Ranking minibinder variants against a Selenomonas antitoxin

The target is the antitoxin component of a putative toxin-antitoxin system from Selenomonas, or possibly one domain of it.

Target sequence: MIVSEKDAQILQIIVKHCDEIIEISRLFGKSKKEFIENYAYHSSCSMLIQTIGEVVKKISSDFLEKVPGIPWKDIKKMRNLFAHDYDHSLDFEIVWDTIEQNIPILREVCAHILKENNYEIIRVKSLKFPK

Starting 64-residue minibinder: MTEKAEILFKYVKNLKGVSIKQMPHGVELLREFIKFLADEMTPEEVAELKREADALERRVDAAQ

Co-folded model of the target and the binder:
């Protein structure tokens, strides 16, 4: 599948942010309970998900039509999970469900297309806490 | 189940809701993913995913 340079640059950003969410999850623990109860965990992932939703809006419609099986409409709406004028207490369960349902497949699909078109994957720094 | 197989079975689940018009694109991508990730999955997982791809393709053929 051929991808434009502009779309490829957006895919690189998406993969980077997916990998950041995955690395954060590795560090804090992959459970809904840990996500909801840890401010640093859910706040950092929520910012990355909002950014993913924003950059997906910039992808060409031609590309989106050629990649079925990704819920692009739902991914675009991830920005809306953080309405600034309303109680956010329930939003973190929705954010967790979005991460679990969408982030791994989004990452793999975008990374495959980048590699197929000879684009590099942007490396994500390993996060470390004192053990 | 391996992590890559879990991801691909989720992709299969999503494809079941895709329109018949777009399904051939989705099946083509699924077969590419199976080949690309085959070394990270068990032979049994690869075979099951291939059966899922065949089933989705049969849905397209039946609708035409």

The site on the target includes a loop, V67, P68 and G69, and a helical face where nonpolar P104, I105, V109 and I113 lie among polar Q101, E108, H112 and E116. However believable they look, all structures and binding effects here are computed, not measured.

Each candidate is compared with the parent sequence, the best design so far, which changes only when a candidate beats it. Below, residues belong to the binder unless marked as the target's.

1. Q: What do Y11V and L15Y, both in helix 1, do? A: Computed binding goes down sharply. In the parent sequence, Y11 hydrogen-bonds to the backbone of target P68 and rests against target G69 and I105, while L15 grazes the target loop. Valine may be too short to replace the ring, but no reliable pose confirms this.

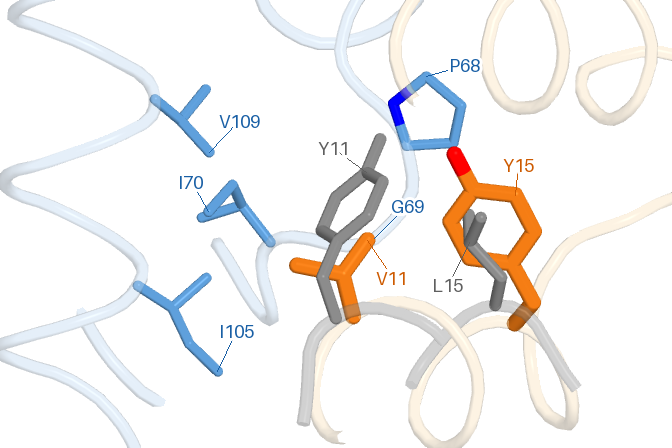
Y11V and L15Y near target P68, G69 and I105, with old side chains gray, new ones orange and target residues blue. Throughout, dashed lines are the polar contacts of just the one model drawn; the text follows the consensus of the predictions, so the two can differ.

2. Q: How does N14Y in helix 1 fare with H25I in helix 2? A: The pair brings a large predicted loss. N14 normally hydrogen-bonds to the backbone of target G69, and H25 leans on target P68. The candidate cannot be placed confidently, so losing the amide's hydrogen bond is only a possible cause.

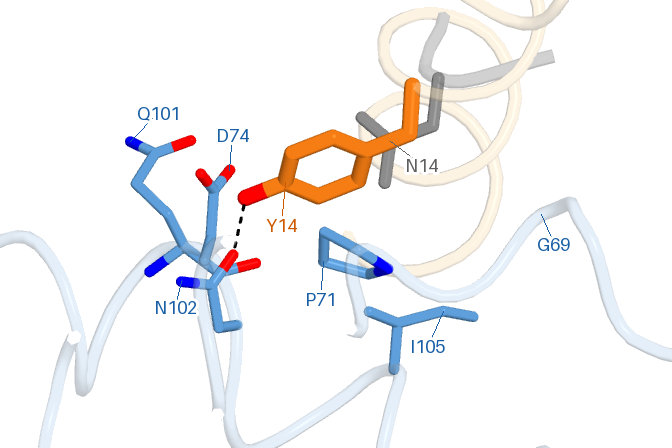
N14Y with target G69, P71 and I105.

3. Q: What happens with K4M and N14L in helix 1? A: The candidate is predicted to bind more weakly. Methionine cannot keep K4's salt bridge to target E108, and leucine, though close to asparagine in size, offers no polar group to target G69. The new contacts are uncertain.

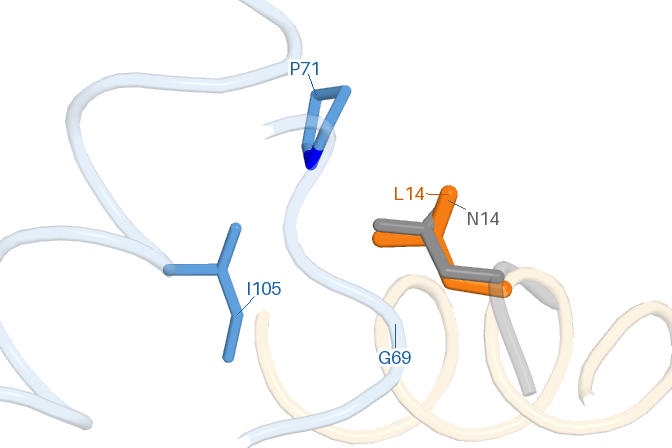
N14L beside target G69, P71 and I105.

4. Q: What about L15P in helix 1 with V18A in the following loop? A: They are predicted to impair binding severely, and no dependable pose emerges. Proline may distort the end of the helix, while alanine trims a side chain that lay against target P68.

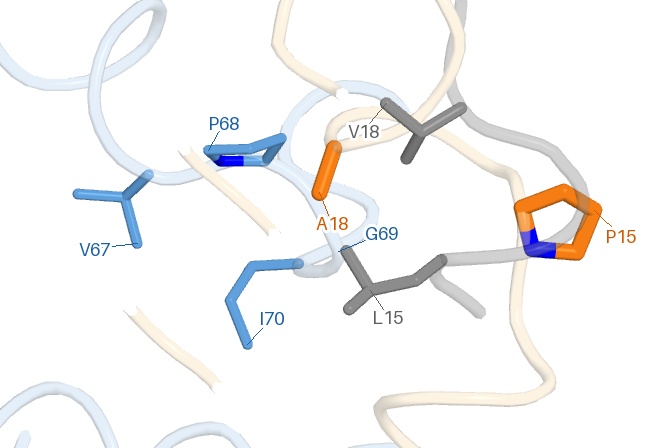
L15P and V18A overlaid on the parent sequence's pose, near target V67, P68 and G69.

5. Q: How do G26N and L29F in helix 2 compare? A: This candidate is inferior by the score. In the parent sequence, G26 just reaches target P68 and L29 meets target V67. Both replacements add bulk near the target loop, but the pose is too uncertain to explain the loss.

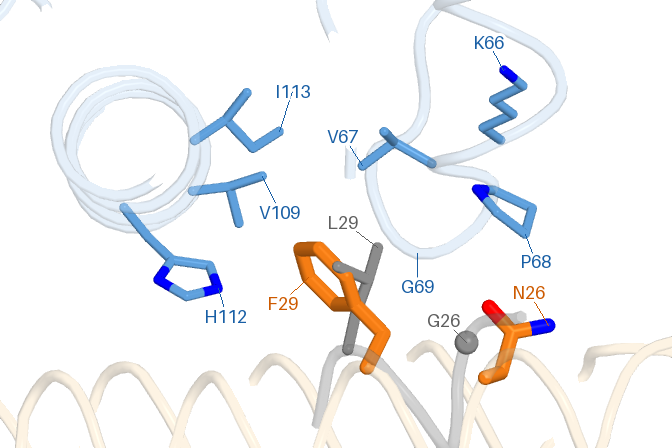
G26N and L29F with target V67, P68 and I113.

6. Q: What follows from I7Y in helix 1 and F36H in helix 2? A: Computed binding goes down. I7 originally sits against target P104, I105 and E108, and F36 against target H112 and K115. A tyrosine ring may be too bulky at position 7, though there is no trustworthy pose to check.

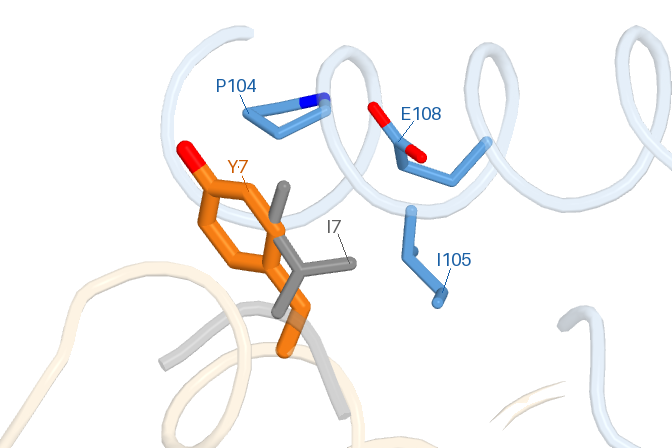
I7Y beside target P104, I105 and E108.

7. Q: What does reversing two helix 1 charges, K4E and K10E, do? A: The predicted loss is large, with no clear placement. K4 had paired with target E108, and K10 had hydrogen-bonded to target Q101. Glutamates could be repelled by this acidic stretch of the target.

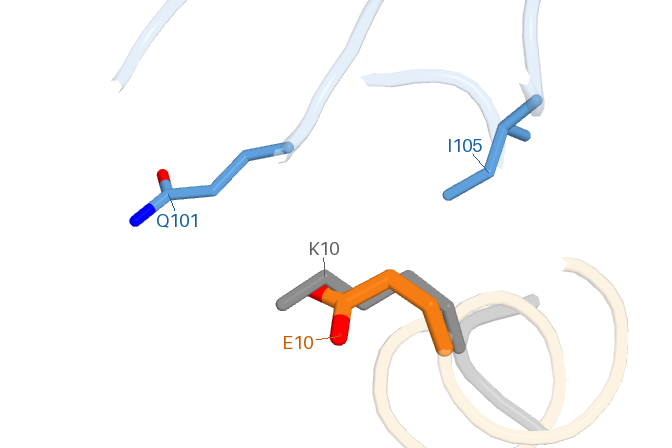
K10E near target Q101 and I105.

8. Q: How do K4R and L15K in helix 1 fare? A: The candidate is predicted to bind far more weakly, and its contacts are unresolved. Arginine preserves the positive charge facing target E108, so suspicion falls more on the new charge at position 15, beside target P68 and G69.

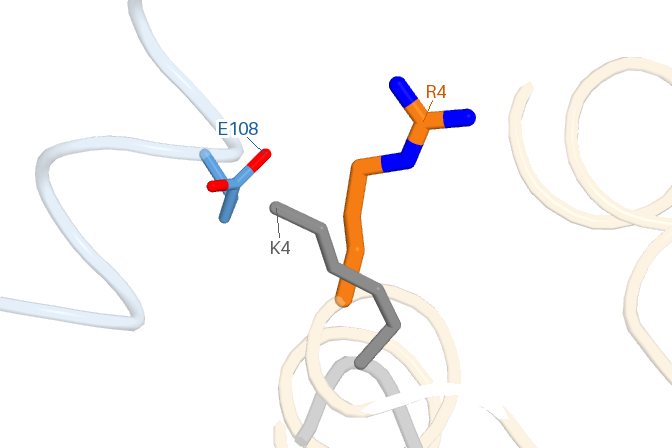
K4R with target E108.

9. Q: What comes of G26I and L37N in helix 2? A: They are predicted to impair binding. I26 presses on target P68, which glycine only brushed, and N37, like leucine, hardly reaches target E108. K10 gains contact with target I105 and L15 with target P68, but H25 loses target P68 and L29 loses target V67. Bulk at position 26 may push these neighbors away, which would also fit candidate 5.

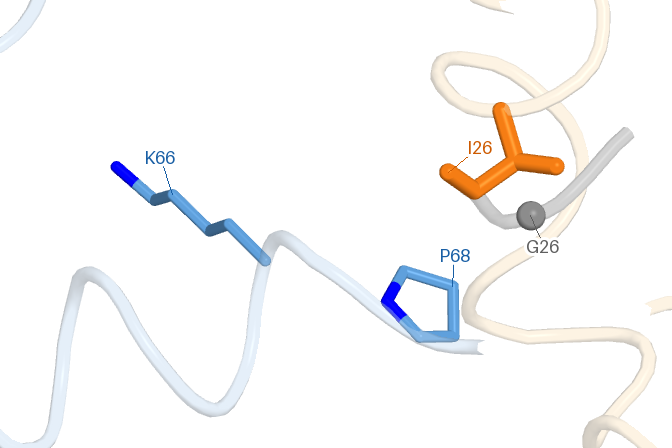
G26I beside target K66 and P68.

10. Q: What about Y11R in helix 1 with E32Q in helix 2? A: Computed binding falls steeply, leaving no reliable pose. E32 had hydrogen-bonded to target H112 while lying near the like charge of target E116. Glutamine removes that repulsion, but any benefit may be outweighed by swapping Y11's ring for a charge beside nonpolar target I105.

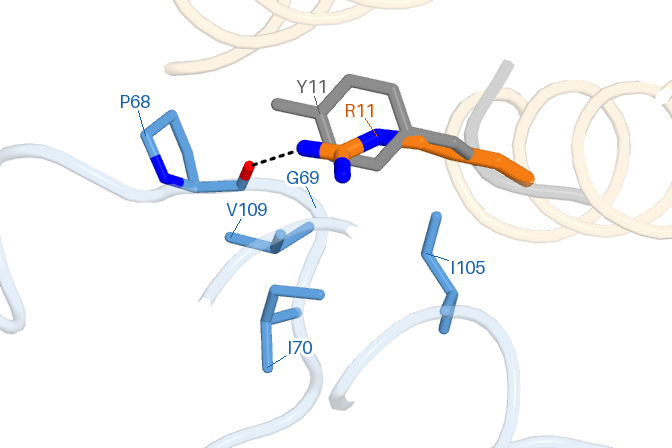
Y11R with target P68, G69, I105 and V109.

11. Q: And if Y11R is paired with L15M? A: The result is far inferior by the score. The new contacts are unknown, but methionine keeps position 15 nonpolar, so a second large loss with Y11R suggests that arginine poorly suits the space between target G69 and I105.

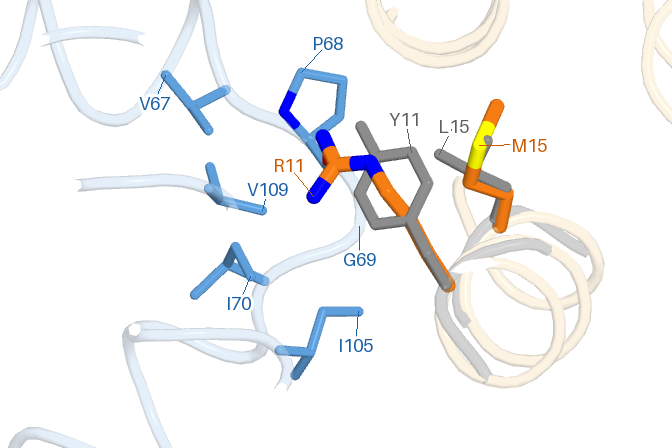
Y11R and L15M overlaid on the parent sequence's pose, near target P68, G69 and I105.

12. Q: What do L15P in helix 1 and F36R in helix 2 do? A: They give a large predicted loss. Proline may again disturb the helix, and arginine brings positive charge to where phenylalanine touched target K115. Without a credible pose, both reasons remain guesses.

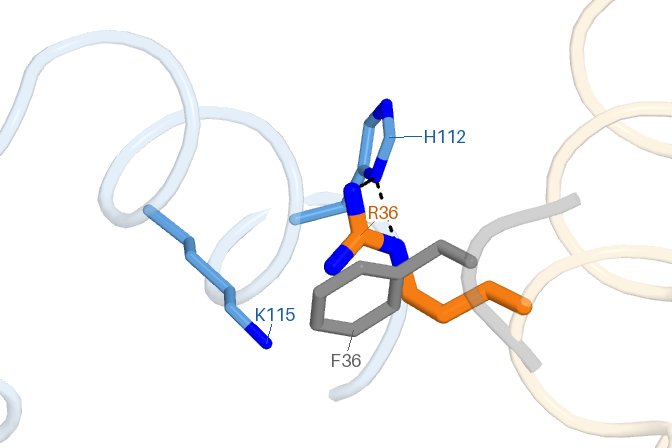
F36R near target H112 and K115.

13. Q: How does K4R fare alongside Y11F? A: Computed binding is about unchanged, so the parent sequence stays. R4 keeps the salt bridge to target E108. F11 loses the hydrogen bond to target P68 but retains target G69 and I105 and adds target V109. Gains elsewhere include a salt bridge from K21 to target E65. The ring seems to matter more than its hydroxyl, and tolerance of K4R points to L15K in candidate 8.

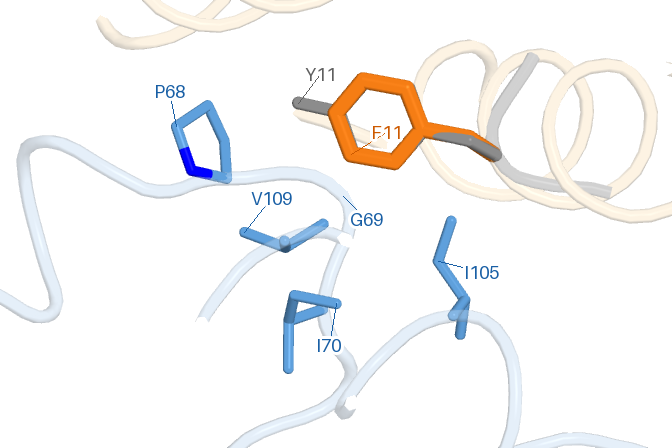
Y11F with target P68, G69, I105 and V109.

14. Q: What happens with I7P and L15K in helix 1? A: Binding is predicted to be much weaker, with no convincing placement. Proline lacks the backbone NH that a helix needs and may kink the segment facing target P104, I105 and E108, although L15K alone could be responsible.

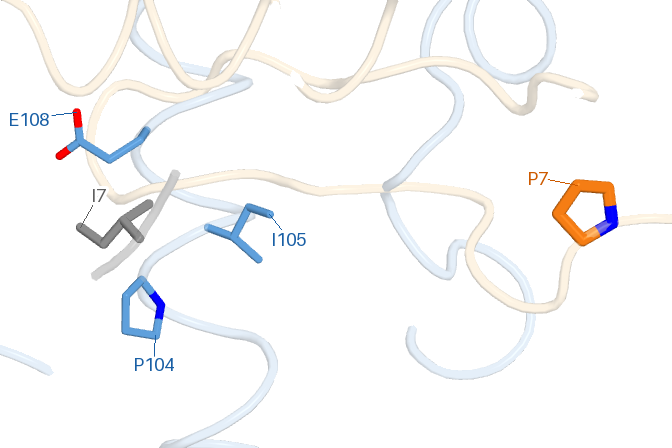
I7P overlaid on the parent sequence's pose, beside target P104, I105 and E108.

15. Q: What comes of I7T in helix 1 and F36S in helix 2? A: The predicted gain is large, and this becomes the parent sequence. T7 keeps isoleucine's contacts with target P104, I105 and E108, whereas S36 gives up target K115 and only skims target H112. K10 shifts its packing from target Q101 to target I105, L15 settles on target P68, and H25 reaches target K66. Smaller, polar side chains may let the helices seat better, but neither mutation can be credited alone.

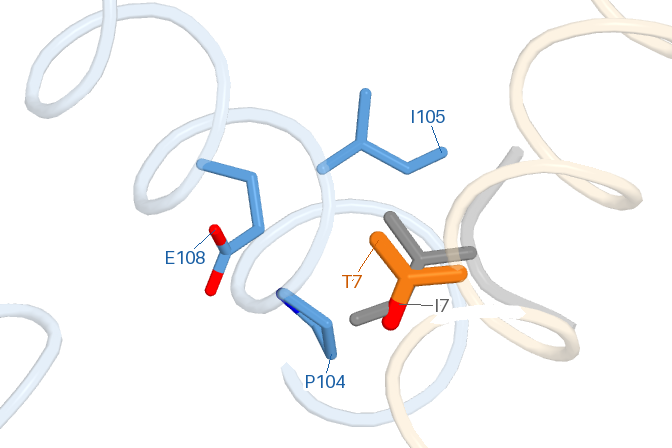
I7T beside target P104, I105 and E108.

16. Q: What does adding K4G in helix 1 and F33I in helix 2 do? A: The candidate is predicted to bind more tightly, and both mutations are carried forward. G4 makes no lasting contact, giving up the salt bridge to target E108 but also removing a like charge near target R107. I33 keeps phenylalanine's contacts with target V109 and H112. Y11 now meets target V109, L29 meets target I113, and K10 regains its packing against target Q101. Less repulsion, a closer fit or both could account for the gain.

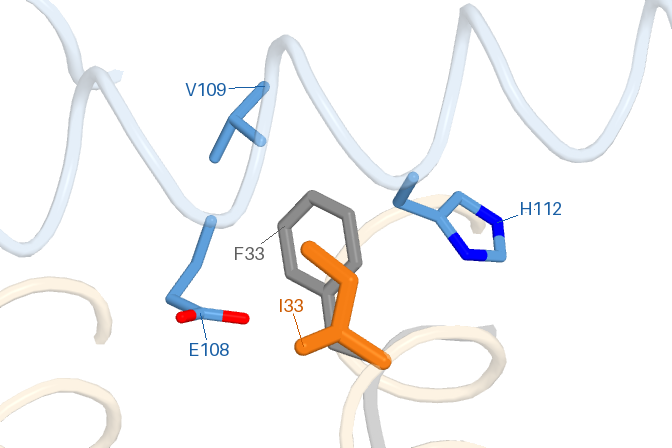
F33I with target E108, V109 and H112.

17. Q: How do T7I and Y11W in helix 1 compare? A: Predicted binding holds about level, and neither is kept. W11 reproduces tyrosine's contacts, including the hydrogen bond to target P68. I7 touches target P104 and I105 but loses target E108, which L37 picks up. E3 loses a salt bridge to target K30, and K10 and H25 each lose some packing. Position 11 appears to accept various aromatic rings.

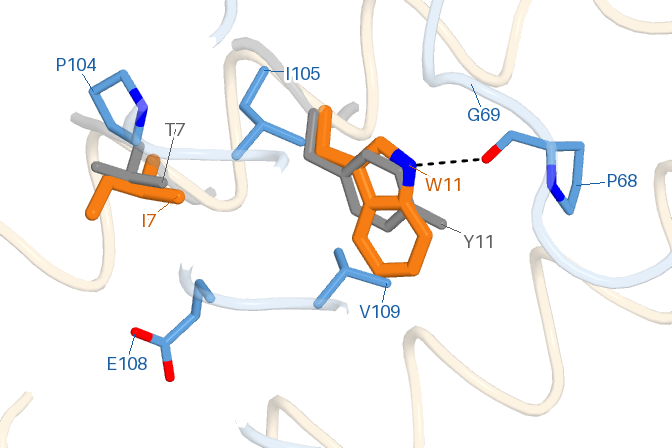
T7I and Y11W near target P68, P104, I105 and V109.

The best design overall is candidate 16, which carries K4G, I7T, F33I and F36S and is predicted to bind far more tightly than the start.

Final sequence: MTEGAETLFKYVKNLKGVSIKQMPHGVELLREIIKSLADEMTPEEVAELKREADALERRVDAAQ

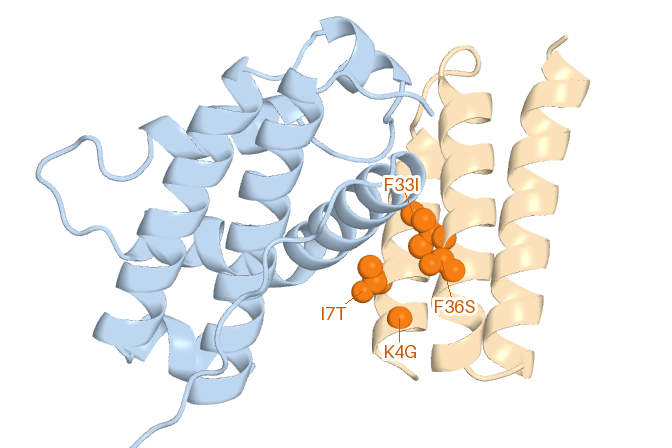
The whole final complex, with the target pale blue, the binder pale orange and side chains that differ from the start as orange spheres.

Against this target, the predictions favor a binder that covers both the loop and the helical face. An aromatic residue at position 11 spans the two, touching target G69, I105 and V109. Polar N14 and Q22 hydrogen-bond to the backbone of target G69 and E65, while L15, V18 and H25 surround target P68. Along the target helix, K10 hydrogen-bonds to the backbone of target E100, E32 bonds to target H112, and aliphatic L29 and I33 cover target I113 and V109.

The predictions also favor modest size, with G4, T7, G26 and S36, and do not require a salt bridge at position 4. They disfavor proline in helix 1, valine or arginine at 11, bulky or nonpolar replacements for N14, the tested replacements for L15, added bulk at 26, and glutamates at both 4 and 10. Because every candidate changes two residues, these single-position preferences remain inferences.